Target, a PRC-barrel domain-containing protein from Bacillaceae: MRTFSLLKGLPVYSHDGKQLGNVVDLLVQEDGKVASIVVEGKRLFQRDTFIPIESVLSFDNDGITISSSTTKYSTRQEKNTHYLNTHHSLAKKFVKSENGEVLGILEDVFFQEELGTIEGYKITDGFFSDISDGKKVIKSNDFTVNKDTIIFKAKRK
Starting nanobody and first template, with residues numbered sequentially along each chain: QVQLVESGGGLVQAGDSLTLSCAASGRGFIIKRMGWFRQHPGKEREFVASIDWKSGSTYYADSVKGRFTISRDDVKNMVYLQMNSLKPEDTAVYYCAARAYVEDPDGGGDDIYWGQGTQVTVSS

The two are predicted to dock like this:
Amino acid sequence: MRTFSLLKGLPVYSHDGKQLGNVVDLLVQEDGKVASIVVEGKRLFQRDTFIPIESVLSFDNDGITISSSTTKYSTRQEKNTHYLNTHHSLAKKFVKSENGEVLGILEDVFFQEELGTIEGYKITDGFFSDISDGKKVIKSNDFTVNKDTIIFKAKRK
Amino acid sequence: QVQLVESGGGLVQAGDSLTLSCAASGRGFIIKRMGWFRQHPGKEREFVASIDWKSGSTYYADSVKGRFTISRDDVKNMVYLQMNSLKPEDTAVYYCAARAYVEDPDGGGDDIYWGQGTQVTVSS
């Protein structure tokens, strides 16, 4: 249970076992911190809810359990966050280094044991995706985002 | 923002047919689902019908199955409710609803939009 691809679609439960919906996305900050889990509700005309990452009690292959101490769920995207998977998401953007080198397209992200911070960014070579294994990993790093591009800061070694 | 405008309501006789229309307009939105709710005097809004925009899958309340048909024009961003075999108990204000994504620097995401409603009155 290490990637967003495995997290997507998992049920989300309150701590008393009631299913609130299913994971459809994460909201992430430009320092790689996860701000919220985006949950699609069960009703046809229901806003997505944004559950703060601090409300997560457990996370496994069968779902996510959240704290009942959360008294309300936000229906509004937090400022300075980005969708990982849906809408104008990070997952479909080109990735560049701060020096202008094109690294590929963001394919997935992975976490250690907890969802709090992205451990790494999986990058694929967009024009060789069918033919080559040009996958790269960018470890936890700060980035900026524009319309079509993610720019990771250069790290000194 | 998404703006929804209903039309086609009116006064009809029991057994008659009526078609409601709803147009969605605005900037930078993607419709996920549209549908109709209705509100009887003194009651809460109740679901009538919906259509998923991409798949075209339809859903109906039991009280209208077989009599009402929802459809869409995805080029014009329009949804329609064909109401056949109308009954006095169908008398209500009918509201168009949309679930749509709107890009907004202050907090975009999927949201629910409502029209102003159109009155349908079915006399016996």

Both the structures and the binding outcomes described here were computed from models of the nanobody bound to its target; nothing was measured.

### Mutant 1: G108Q

The change G108Q, in CDR3 of the nanobody, was predicted to leave binding about the same, so the starting design remained the template. In the template, the backbone of G108 hydrogen-bonded to Q77 and Y83 of the target. Q108 lost both bonds and made only slight contact with T75 and R76. Elsewhere, the binder's K32 formed a salt bridge with D48, R99 hydrogen-bonded to the backbone of Q46, and Y101 came to rest on Y83. These gains may have offset the lost backbone bonds.

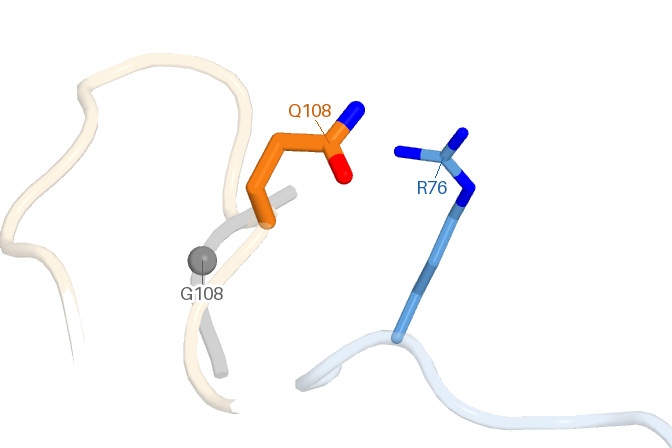
Close-up of G108Q with the old binder laid onto the new pose, showing the old side chain in gray, the new one in orange and target residue R76 in blue. Throughout, dashed lines are the polar contacts of just the one model drawn; the description keeps to bonds found in a majority of the models.

### Mutant 2: G35T

The change G35T, in CDR1, was expected to reduce affinity severely, and the template was kept. G35 had only grazed the target's F45, so little direct contact was at stake. With threonine there, the model no longer settled on a reliable placement of the binder, and no new contacts can be read from it. The likeliest reason is size: glycine has no side chain, and a branched one may not have fitted where G35 sat.

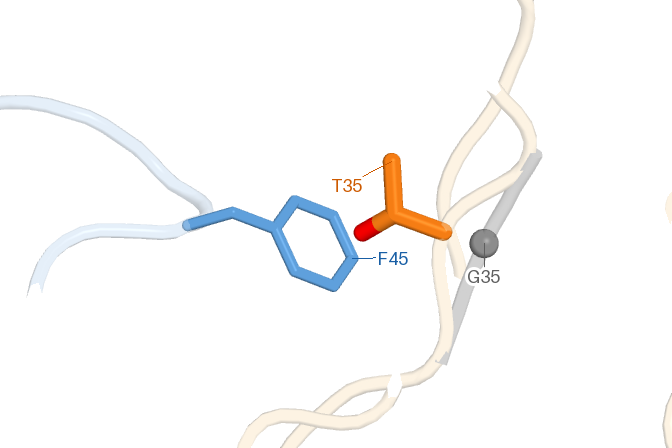
Close-up of G35T, with the variant laid onto the earlier design's pose near target residue F45.

### Mutant 3: R33E

The change R33E, in CDR1, was predicted to strengthen binding, and the mutant became the new template. The side chain of R33 had hydrogen-bonded to the backbone of L44 and lain against L44 and F45. That of E33 bonded instead to the backbone of F45 and kept its contact with the F45 side chain, while giving up L44.

The surroundings shifted too. The binder's K32 gained a salt bridge with D48, and R99 exchanged its salt bridge with E40 for contact with F45 and a hydrogen bond to the backbone of Q46. G108 lost its backbone bond to Y83, and D111 kept only its salt bridge with R47. The shorter, acidic side chain may have suited this spot better than arginine, but with so many contacts moving, the source of the gain is uncertain.

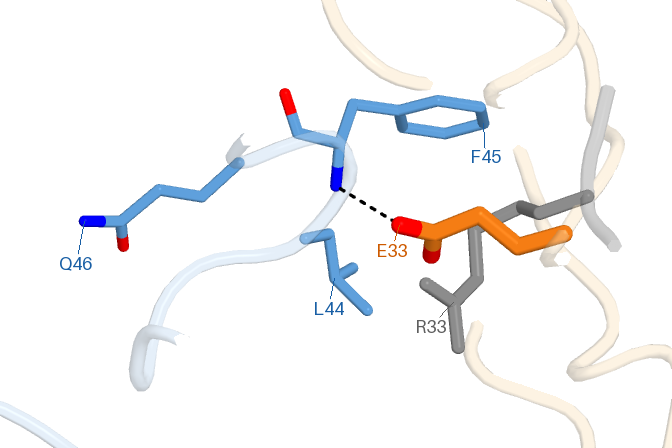
Close-up of R33E with target residues L44, F45 and Q46.

### Mutant 4: G108K

With the change G108K, made on the R33E template, predicted affinity was essentially unchanged, and the template stayed as it was. G108 had held Q77 through its backbone, including one bond from backbone to backbone. K108 preserved that bond and laid its side chain along Q77. Y101 of the binder gained a hydrogen bond to Q77, while R99 lost its contact with the side chain of Q46. Lysine's long chain was apparently tolerated because the backbone link to Q77 survived.

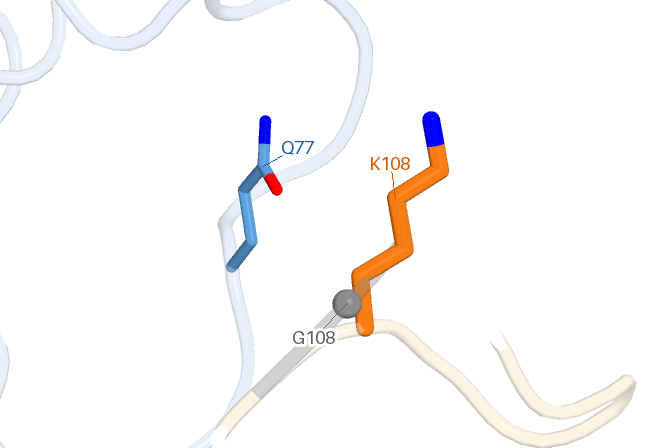
Close-up of G108K with target residue Q77.

### Mutant 5: I112Y

The change I112Y, near the end of CDR3, was predicted to weaken binding, so it was not carried forward. I112 had rested on F45 and R47 of the target. Y112 did the same and added side-chain hydrogen bonds to the backbones of both residues, and the binder's Y101 gained one to Q77. Against this, D110 lost its contact with D48. On contacts alone the mutant looked richer, so they do not explain the result; the greater bulk of tyrosine may have carried a cost that they do not show.

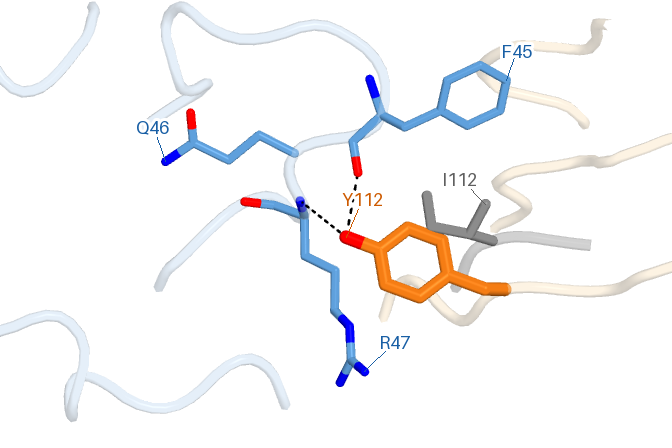
Close-up of I112Y with target residues F45, Q46 and R47.

### Mutant 6: Y101F

The change Y101F, in CDR3, was predicted to make no real difference to binding, and the template was retained. Both the tyrosine and the phenylalanine lay against Y83 and H87 of the target; the only listed loss was R99's contact with Q46. Since the two side chains differ by a single hydroxyl, that group probably contributed little in this template, and the aromatic ring was doing most of the work.

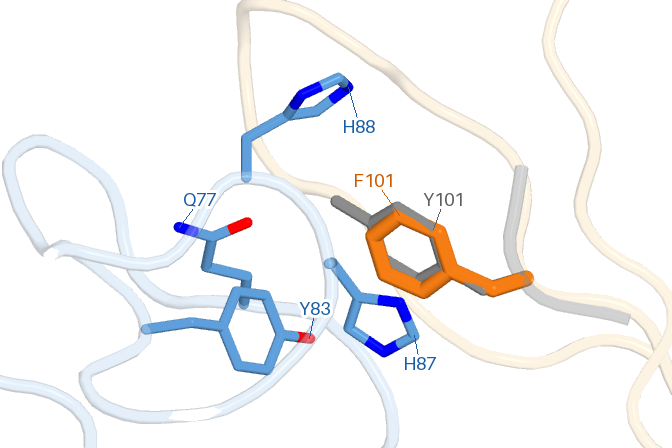
Close-up of Y101F with target residues Q77, Y83, H87 and H88.

### Mutant 7: Y101W

The change Y101W, at the same position, was predicted to boost binding, and the mutant replaced the template. W101 kept the contacts that Y101 had made with Y83 and H87, extended them to H88, and added a hydrogen bond to Y83. No other contact was listed as changed. Tryptophan offers a larger aromatic surface than tyrosine and can still form a hydrogen bond, which plausibly suits a patch of the target built from a tyrosine and two histidines.

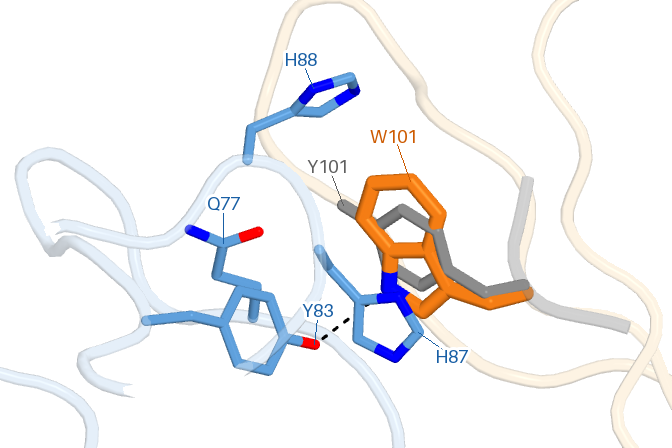
Close-up of Y101W with target residues Q77, Y83, H87 and H88.

### Mutant 8: D111A

With the change D111A, in CDR3, the modelled interface improved, and the mutant was carried forward as the template. This happened even though D111 had formed a salt bridge with the target's R47, whereas A111 only grazed that residue. The contacts alone therefore do not account for the gain. One possible reason is charge: D111 sat beside another acidic binder residue, D110, which lay close to the target's own D48, so removing one negative charge may have eased repulsion there.

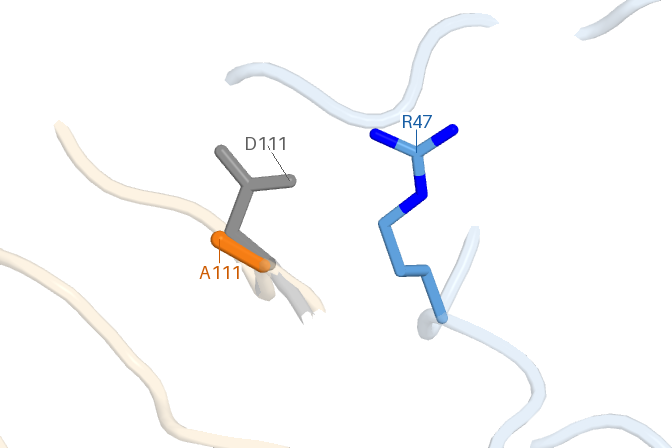
Close-up of D111A with target residue R47.

### Mutant 9: A97V

The change A97V, at the start of CDR3, was expected to leave affinity about where it was, and the template did not change. Alanine and valine both rested on F45 of the target. Away from the site, the binder's D106 lost a salt bridge with K79. Valine is somewhat larger and more hydrophobic than alanine, but F45 was already covered, so the extra bulk probably had little to add.

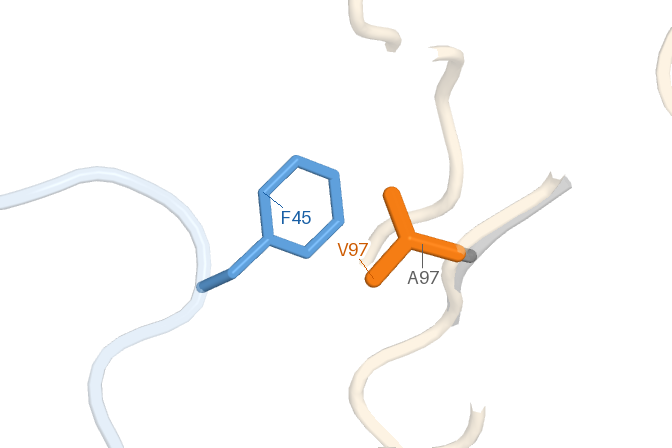
Close-up of A97V with target residue F45.

### Mutant 10: P105E

The change P105E, in the middle of CDR3, was predicted to enhance binding, and the mutant became the template. Neither P105 nor E105 made a steady contact with the target, so the contacts do not explain the improvement. The new negative charge may have been drawn from a distance towards the basic target residues R76 and K79, which neighboring residues of this loop approached, but the model does not establish this.

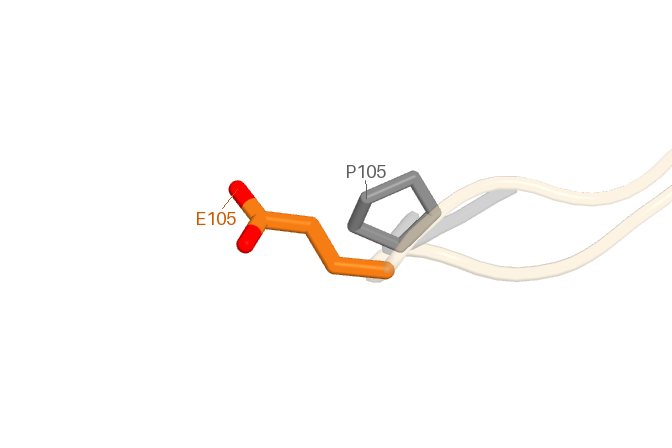
Close-up of P105E, with no target residue near enough to be drawn.

### Mutant 11: A98S

The change A98S, in CDR3, was predicted to have a negligible effect on binding, and the template was left alone. A98 had skimmed F45 of the target, and S98 did no more. Serine adds one small polar hydroxyl, which found no partner on the target. With so slight a contact before and after, an even result is unsurprising.

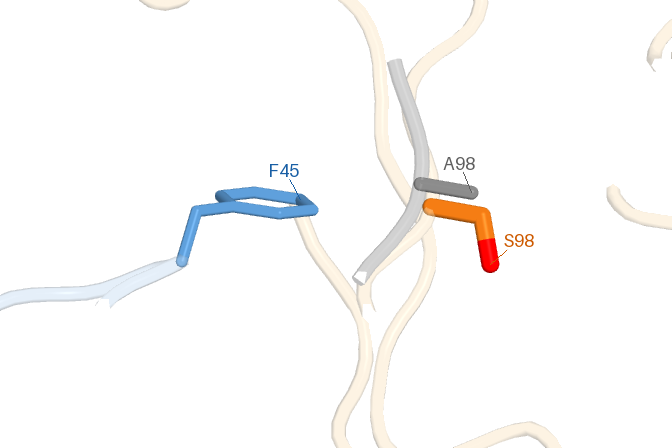
Close-up of A98S with target residue F45.

### Mutant 12: D106K

The change D106K, in CDR3, was predicted to keep binding at about the same level, so D106 stayed in the template. The aspartate had lain against K79 of the target. The lysine, with its charge reversed, made only light contact with R76, Q77 and K79. Placing a positive charge among basic target residues might be expected to cost affinity, yet none was predicted to be lost; the original contact with K79 probably counted for little.

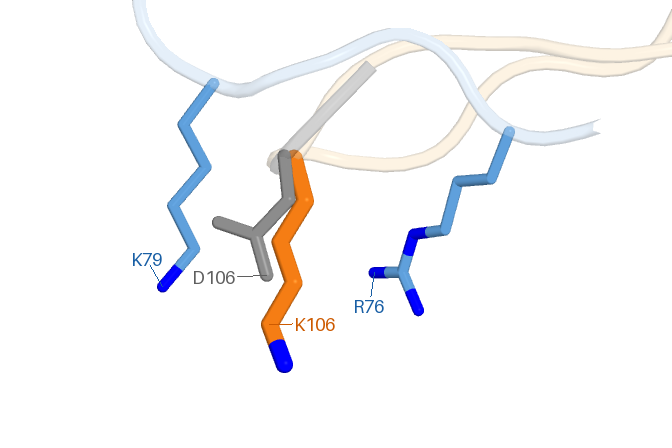
Close-up of D106K with target residues R76 and K79.

### Mutant 13: G35S

The change G35S, in CDR1, was predicted to diminish binding, and the template was kept. G35 had only brushed F45, while S35 rested on it more fully. In exchange, S50 of CDR2 lost its own contact with F45. The serine seems to have displaced a neighbor rather than added to the interface. Together with the much larger loss predicted for the bulkier threonine, this suggests that there was little room for any side chain at position 35.

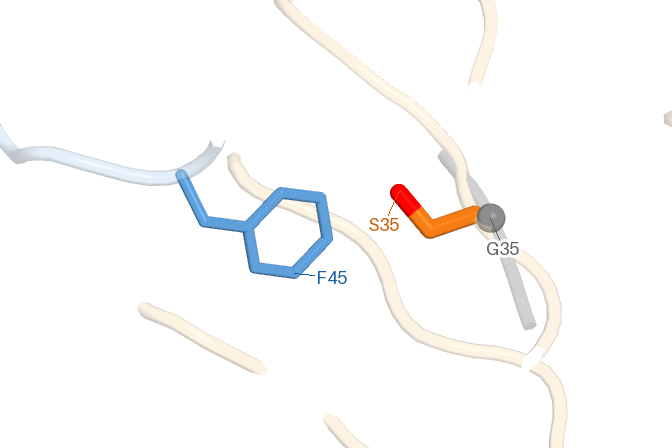
Close-up of G35S with target residue F45.

### Mutant 14: D104A

With the change D104A, in CDR3, the modelled interface deteriorated, and the template stood. D104 had formed a salt bridge with R76 of the target, and A104 made no steady contact at all. No other contact was listed as changed. The simplest reading is that the acidic side chain was needed to pair with the basic R76, something that alanine, small and uncharged, cannot do.

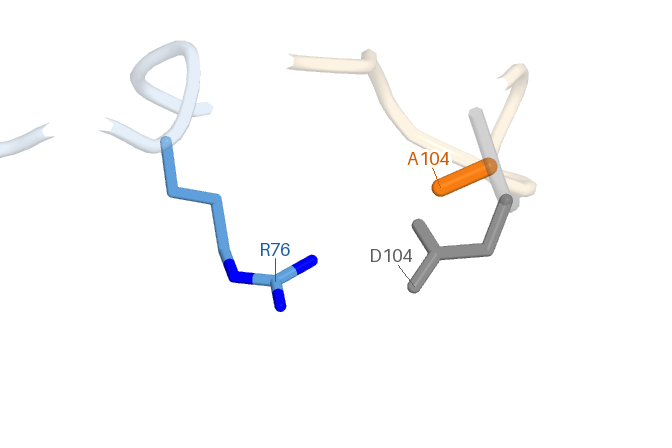
Close-up of D104A with target residue R76.

### Mutant 15: Y59V

The change Y59V, in CDR2, was predicted to leave binding much as before, and the template remained in place. Y59 had rested on L44 of the target, and V59 did likewise. The binder's K32 also came to lie against H87. Because L44 is hydrophobic, a smaller aliphatic side chain could probably cover it about as well as the tyrosine ring.

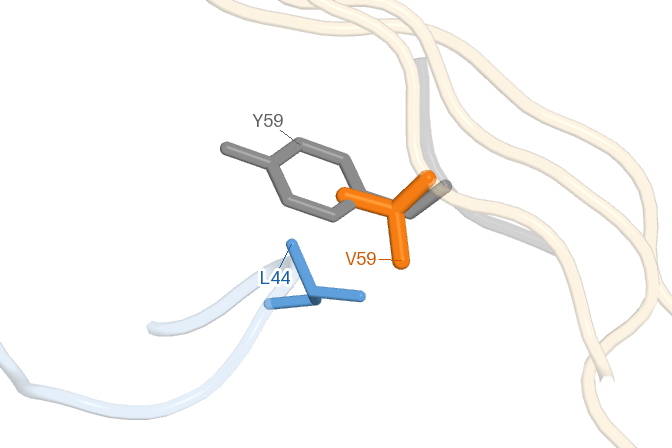
Close-up of Y59V with target residue L44.

### Mutant 16: G107L

The change G107L, in CDR3, was predicted to weaken binding greatly, and the template was retained. The backbone of G107 had hydrogen-bonded to R76 of the target, whereas L107 only skimmed that residue. The damage spread along the loop: D104 lost its salt bridge with R76, D106 its contact with K79, and G108 its backbone bond to Q77.

A backbone bond from D106 to R76 and contact between I30 and H87 were gained, but D52 also drew close to E40, which carries the same charge. A bulky side chain in place of glycine probably forced the loop away from its earlier position.

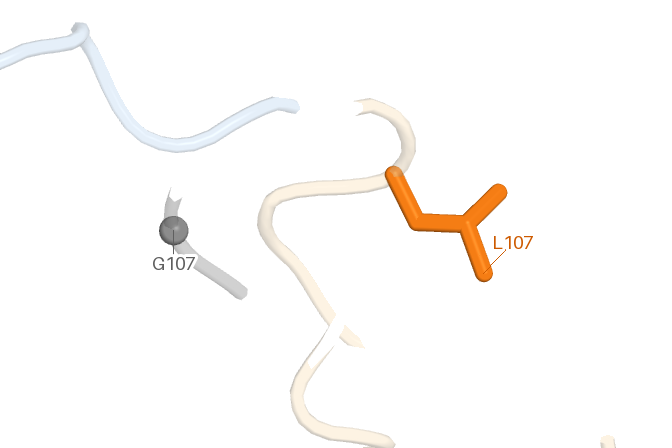
Close-up of G107L with the old binder laid onto the new pose, with no target residue near enough to be drawn.

### Mutant 17: A98G

The change A98G, in CDR3, was predicted to make little difference to binding, and the template was unchanged. Both alanine and glycine made only faint contact with F45 of the target. Removing the methyl group therefore took away almost nothing that the interface was using.

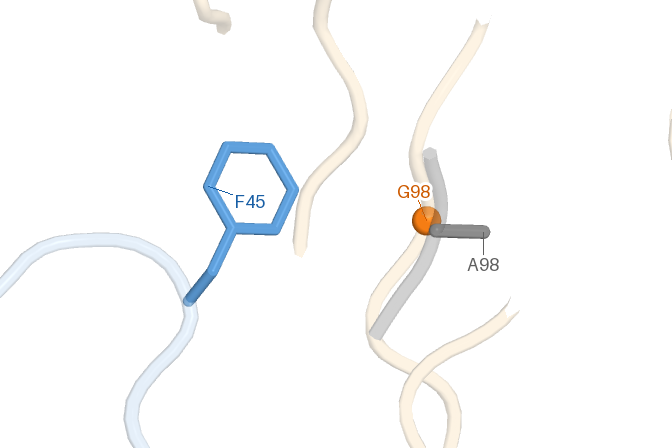
Close-up of A98G with target residue F45.

### Final design and what the target favors

The best design overall was the P105E mutant, which combined R33E, Y101W, D111A and P105E. Its binding was predicted to be far stronger than that of the starting nanobody, and its modelled interface was a confident one.

Final design: QVQLVESGGGLVQAGDSLTLSCAASGRGFIIKEMGWFRQHPGKEREFVASIDWKSGSTYYADSVKGRFTISRDDVKNMVYLQMNSLKPEDTAVYYCAARAWVEDEDGGGDAIYWGQGTQVTVSS

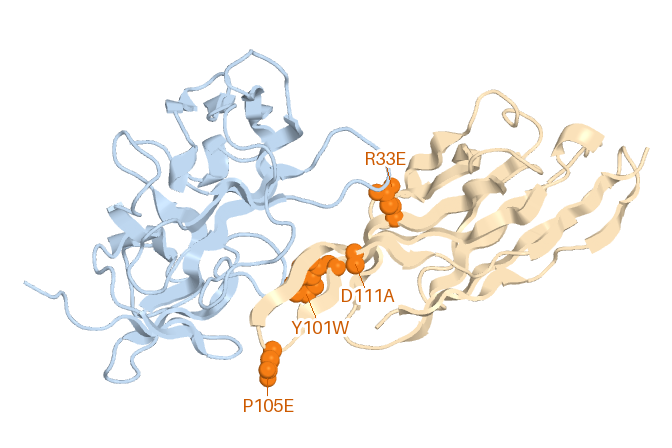
The whole final complex, with the target in pale blue, the binder in pale orange and the side chains that differ from the start as orange spheres.

The predictions favor a binder that covers the target's L44 and F45, holds the stretch around R76 and Q77 with its CDR3 loop, and sets a large aromatic side chain against Y83, H87 and H88. That last role fell to position 101, where tryptophan was favored over tyrosine, and phenylalanine merely equaled tyrosine.

Around F45, small side chains were enough at positions 97 and 98, and a hydrophobic one at 59 served for L44. Position 112 favored isoleucine over tyrosine despite the latter's added hydrogen bonds. Position 35 is best left as glycine, since even serine was predicted to cost affinity. Glutamate was preferred to arginine at 33, although other contacts moved with it.

In CDR3, an acidic residue at 104 is worth keeping to pair with R76, and glycine at 107 to let the loop lie close. Position 108 was more forgiving, accepting glutamine or lysine with little predicted change. Charge should be judged place by place: losing the aspartate at 111 was predicted to help despite its salt bridge with R47, reversing the charge at 106 hardly mattered, and glutamate at 105 helped without touching the target. The reasons at 105 and 111 remain open.

The main things to avoid are bulk at the glycines at 35 and 107, the loss of the acidic partner for R76, and the assumption that more contacts mean a better predicted binder.